A glutamate on one strand of the target, phosphoglycerate kinase from Stenotrophomonas, stood out at this site, with the starting nanobody's CDR2 loop gathered around it. CDR1 and CDR3 reached the same strand and a nearby helical surface.

Target sequence: MGLDMFAGKTRKDVVDNTAVPIMEWRKHPDLHGYMQALYASRSGCKDPMKFNKKPLFLSRQDLEDLRQAVLSGQLPKTEGHFFGESLPEEQHFDLIFIDGACRLIDQGWNVFYDSWW

Starting nanobody: QVQLVESVGGLVQPGDSLRLSCAASGPYSDRYFLAWFRQVPGKEREFVSHISLRGWTEYADSVEGRFTISRDSAKRTVYLQMNTLAPEDTAAYYCAAAVAIILDSRKPEGFESWGQGTLVTVSS

A model of the two together, with the target as the first chain:
Amino acid sequence: MGLDMFAGKTRKDVVDNTAVPIMEWRKHPDLHGYMQALYASRSGCKDPMKFNKKPLFLSRQDLEDLRQAVLSGQLPKTEGHFFGESLPEEQHFDLIFIDGACRLIDQGWNVFYDSWW
Amino acid sequence: QVQLVESVGGLVQPGDSLRLSCAASGPYSDRYFLAWFRQVPGKEREFVSHISLRGWTEYADSVEGRFTISRDSAKRTVYLQMNTLAPEDTAAYYCAAAVAIILDSRKPEGFESWGQGTLVTVSS
């Protein structure tokens, strides 16, 4: 029990059982908080509980914005029940994800973030 | 950067079981997707199985139901339990690792680190 974070790819504009996992994180709440804020800005929904199990598709621009936030240390400090704590080494894995996701988008894939908590 | 070392394989009879292990070491060694591939001389490496950090697993059709992949994060080790072995399972078995599966997870190109391989022989 706790924050399960992952990303996937799909050729579709919805996430179903054909989506392919591409990345997982363990206990990286500051990334989750970033994704929650992005979701809220698009949906107008400010209730964080509404983001649970809701895929968030990421555009190439979203990934470039995320890269800048990661490189400048501007991921929001985020807390939650059983979320743990983001560690400095998470930056390395975030950048690997961003680079890979951008490549997938350039190849015609759609990339999403999802979480179960 | 992650280093992968497979256990010693073996020579077994058809129907026997064998368990391989692969120890991962180095920085962030507990953060990788881990996989097993195998190779018969003269052929391309073929996917056997992979396991994600959360324990999601996938198997090649030829081994599903007979082989089980698992991992022990505390020991930084991935295992392959091979049951009901047959002569067609004879191969060098390789452990592989990737931080993210950007390419097809069933293709060797999707993996950045590899073990040395260990031979499993099932007598005919």

All structures and outcomes were computed rather than measured, with each substitution judged by how a structure predictor rated the interface. Numbering runs sequentially along each chain, not by an antibody scheme.

The glutamate, target E24, initially made hydrogen bonds with binder S52, L53 and R54, and a salt bridge with R54. Each variant was built on the parent sequence, meaning the best design up to that point, and compared with it.

R31L, in CDR1, ranked far worse than the parent sequence. The arginine had formed a salt bridge with target E90 and rested against target F93. Leucine cannot pair with a carboxylate, which may be why the model found no reliable pose.

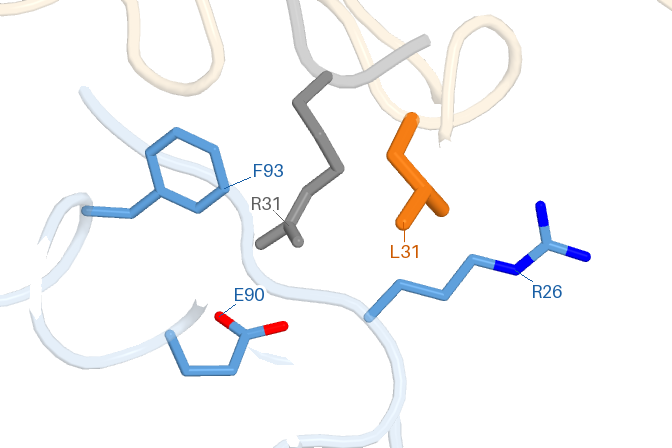
R31L near target R26, E90 and F93, with the old side chain gray, the new one orange and target residues blue. These views use one predicted model apiece and draw its polar contacts as dashes; some don't hold up in repeat predictions, and the text doesn't count them.

R31Y+I102K was much less likely to bind, by the model, and its placement was uncertain. Tyrosine removed the charge that had paired with target E90, while lysine put a charge where binder I102 had lain against target G100 and L104. Either could have been responsible.

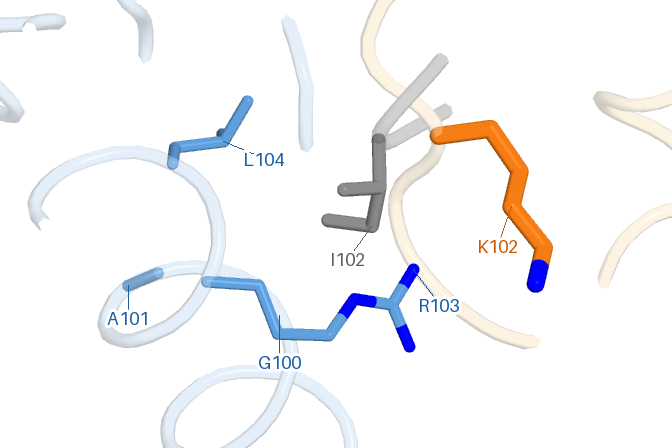
I102K, laid onto the earlier design's pose, beside target G100, R103 and L104.

R54F+A100F scored about level with the parent sequence and was not kept. Binder F54 gave up the salt bridge to target E24 but added contact with M5 and R26. In CDR3, A100 had only grazed target I22, M23 and I96, whereas phenylalanine pressed against these and target F97, G100 and L104. Binder I102 also gained target R103, while binder V99 lost target I96. Gains and losses may have cancelled.

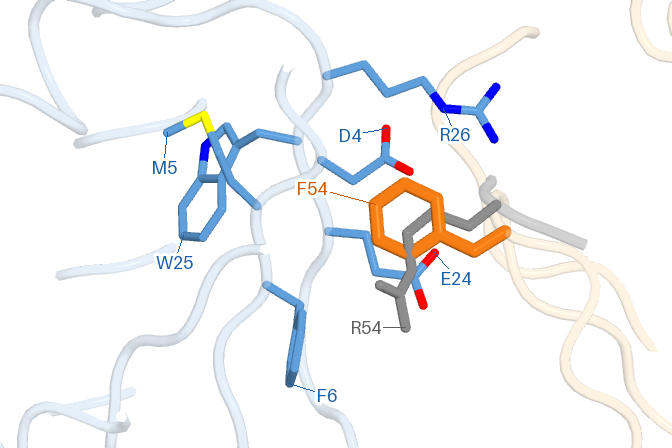
R54F among target D4, M5, F6, E24 and R26.

L53E+I102Y was predicted to impair binding severely. Binder L53 had sat against target E24, so a glutamate there might have been repelled, and tyrosine might have crowded the helix at target G100 and L104. No dependable pose was available to check either idea.

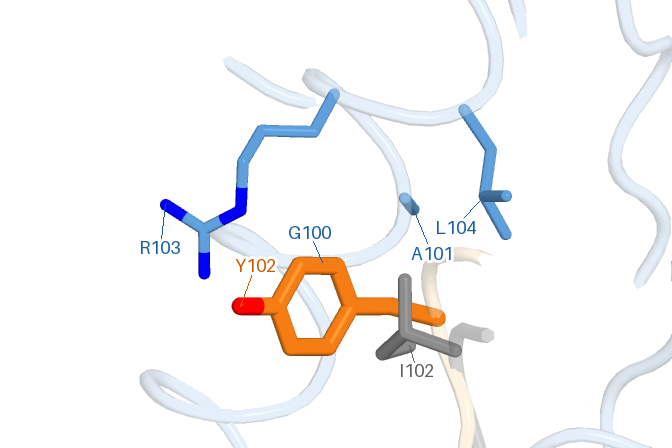
I102Y next to target G100, A101, R103 and L104.

S52R+A100V scored below the parent sequence. The small binder S52 had hydrogen-bonded to target E24, and arginine, despite its complementary charge, may have been too long for that spot. The complex was poorly defined, leaving the contribution of valine unknown.

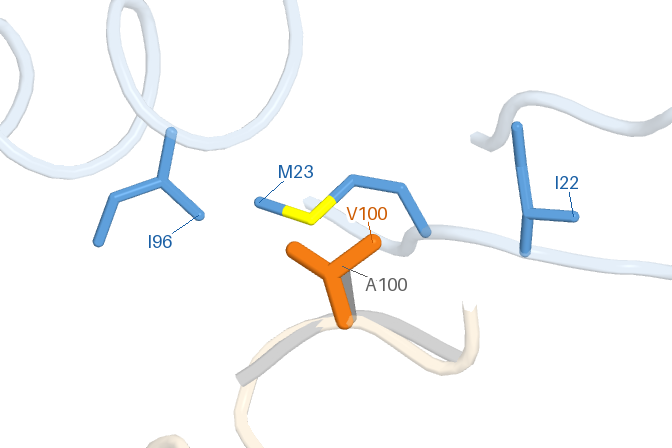
A100V near target I22, M23 and I96.

I101V+I102Y was predicted to bind more weakly, again without a trustworthy pose. Binder I101 had made a backbone-to-backbone hydrogen bond with target I22, which valine could in principle preserve. That made the bulky tyrosine the likelier cause, although it was never tested alone.

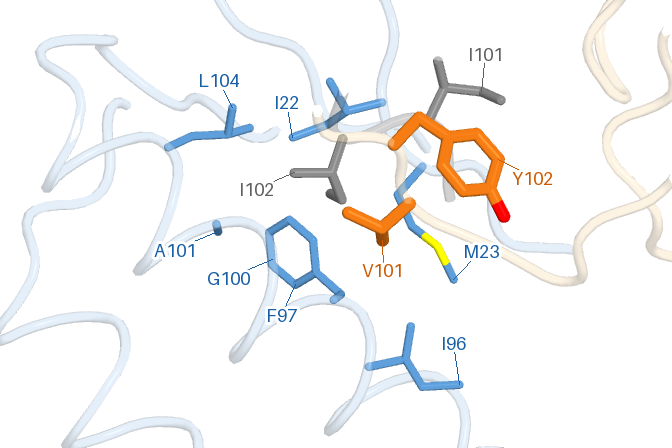
I101V+I102Y with target I22, M23, I96, G100 and L104.

S52G+A100T ranked worse, and the model could not place it with confidence. Glycine removed the hydroxyl available to target E24, and threonine brought a polar group toward the nonpolar target residues I22, M23 and I96. Both were plausible costs.

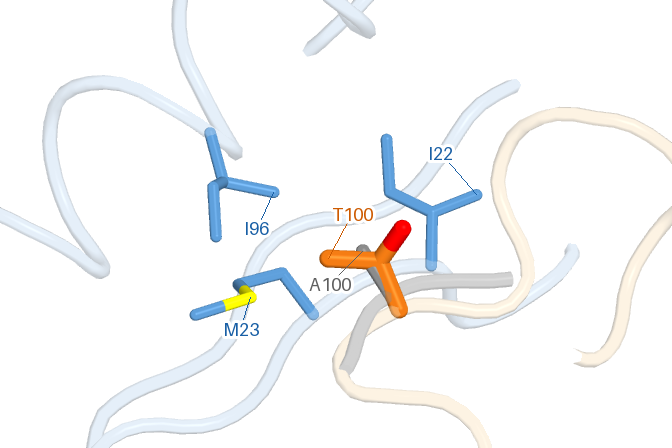
A100T beside target I22, M23 and I96.

A100I alone left predicted binding essentially unchanged. Isoleucine turned alanine's glancing contacts with target I22, M23 and I96 into real packing and also reached F97. The added contact brought no clear benefit, and the starting nanobody remained the parent sequence.

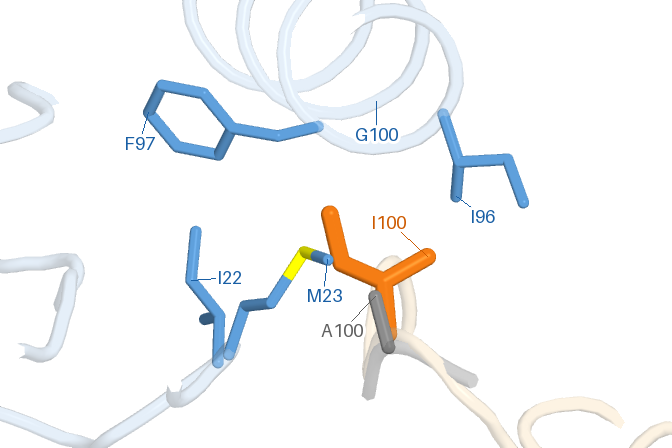
A100I among target I22, M23, I96 and F97.

R54L+I101L scored above the parent sequence and replaced it. Binder L54 still touched target D4 and E24 and kept the backbone hydrogen bond to E24, but lost the salt bridge and the contact with target F6. Binder L101 retained the backbone pairing with target I22. The contacts did not explain the gain, and neither substitution could be credited separately.

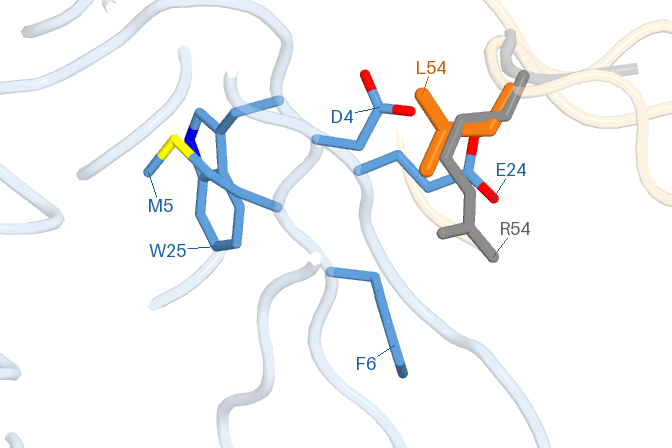
R54L near target D4, F6 and E24.

Y28H+E58N ranked about the same as the new parent sequence and was dropped. Histidine lay against target E89 and F93 as tyrosine had, suggesting that either ring served. Binder position 58 had no persistent contact with the target before or after.

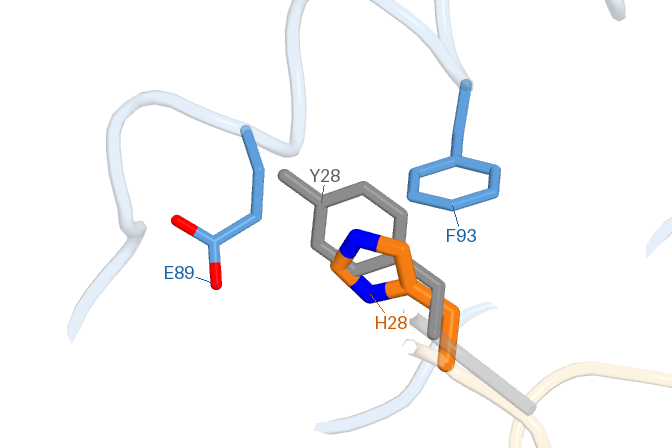
Y28H beside target E89 and F93.

L53P+W56R was predicted to bind more tightly, and both substitutions were carried forward. Proline, which has no backbone NH, lost the hydrogen bond to target E24 but stayed against that residue. Binder W56 had touched target F6 and P21, while arginine kept F6 and formed a salt bridge with E24. Giving the glutamate a charged partner again may have helped, as may a loop stiffened by proline.

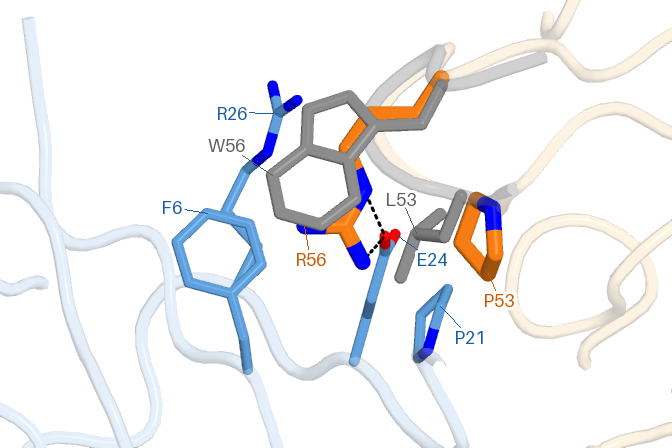
L53P+W56R with target F6, P21, E24 and R26.

A100I, tried on this parent sequence, was predicted to improve binding and was kept. As before, isoleucine settled against target I22, M23, I96 and F97, but this time the neighboring binder L101 also packed against I22. The same substitution had been neutral earlier, so its value apparently depended on the intervening changes, perhaps the leucine next door.

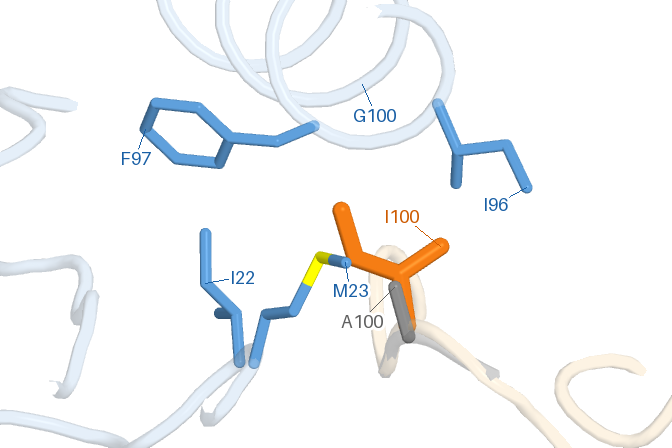
A100I near target I22, M23, I96, F97 and G100.

I102L+D104G was more likely to bind, by the model, and became the parent sequence. Leucine preserved the backbone hydrogen bond to target K9 and the contacts with target G100 and L104. Binder D104 had made no lasting contact, and glycine only brushed target K9 and V20. Meanwhile binder V99 lost target M23, and binder I100 lost target F97. These contacts offered little reason for the gain, though glycine might have let CDR3 bend more comfortably.

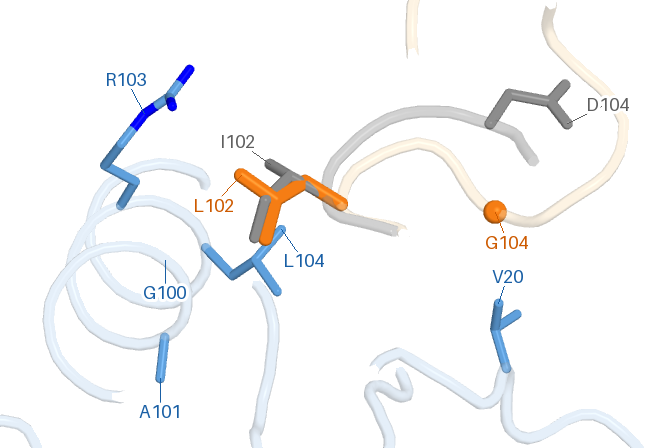
I102L+D104G with target V20, G100, R103 and L104.

S29T scored much like the parent sequence and was not adopted. Neither serine nor threonine held a contact with the target. A backbone hydrogen bond appeared between binder P53 and target R26, without evident benefit.

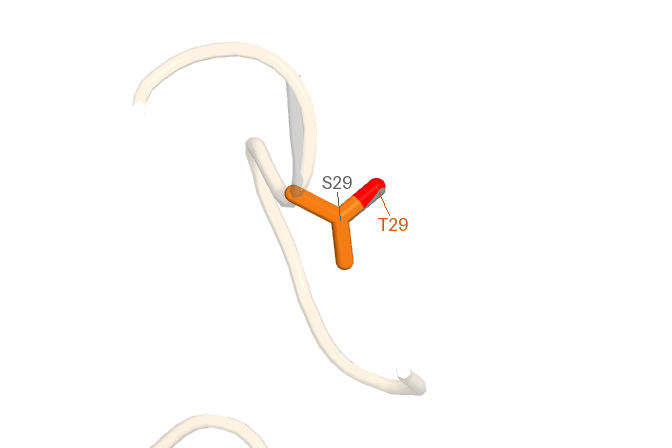
S29T, with no target residue close enough to be drawn.

R31L+L101I was predicted to bind far more weakly and was discarded. Binder L31 still lay against target F93, but the salt bridge to E90 was gone. Binder I101 kept its backbone bond to target I22 while losing the packing there. New contacts from binder Y28, V99 and I100 to target L87, M23 and F97, respectively, did not compensate. Since R31L alone had been very costly earlier, the missing charge was the likeliest cause.

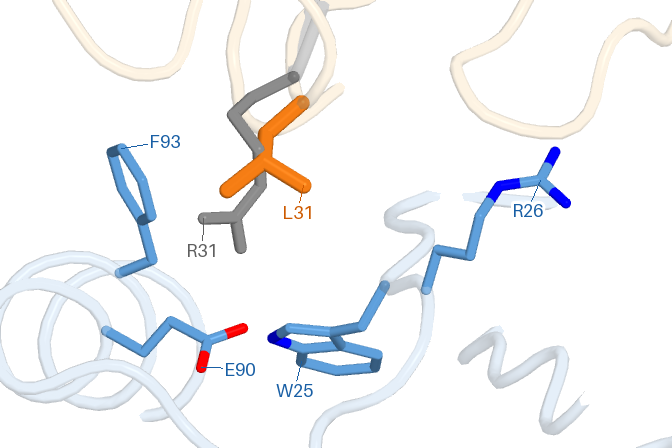
R31L among target W25, R26, E90 and F93.

L54R+G104D, which restored two starting residues, ranked worse and was set aside. Arginine regained its salt bridge with target E24 but lost the contact that leucine had by then made with target R26. Aspartate lost glycine's faint contacts with target K9 and V20. With binder R56 already paired to E24, another arginine may have added little, but the two reversions could not be separated.

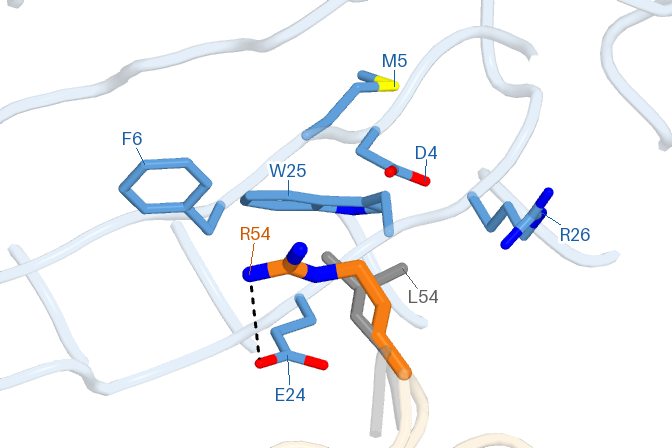
L54R near target D4, F6, E24 and R26.

The best design overall carried L53P+R54L+W56R+A100I+I101L+I102L+D104G. It ranked far better than the starting nanobody, and its interface was predicted with confidence.

Final sequence: QVQLVESVGGLVQPGDSLRLSCAASGPYSDRYFLAWFRQVPGKEREFVSHISPLGRTEYADSVEGRFTISRDSAKRTVYLQMNTLAPEDTAAYYCAAAVILLLGSRKPEGFESWGQGTLVTVSS

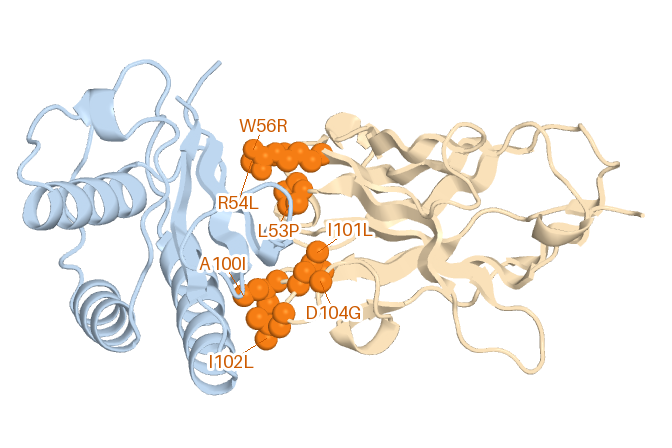
The whole final complex, with the target pale blue, the binder pale orange and side chains that differ from the start as orange spheres.

Against this target, the predictions favored a binder that met two glutamates with arginines and covered the nonpolar surface with aliphatic side chains. The clearest preference was for binder R31 opposite target E90, since every variant lacking it fell far behind. Around target E24, the favored CDR2 combined a small hydrogen-bonding S52, proline at 53, leucine at 54 and arginine at 56. Binder F33 and V99, never varied, covered target I22 to E24 and target F93 and I96, respectively, while either tyrosine or histidine served at binder position 28.

In CDR3, the model preferred isoleucine at 100 against target I22, M23 and I96, though only after other substitutions were in place. Alongside it came leucines at 101 and 102, which kept backbone hydrogen bonds to target I22 and K9, and glycine at 104.

Besides replacing R31, the predictions argued against variants with arginine or glycine at binder position 52, glutamate at 53, or lysine or tyrosine at 102, although each of these was seen only alongside another substitution. Extra packing or an additional salt bridge did not reliably improve predicted binding.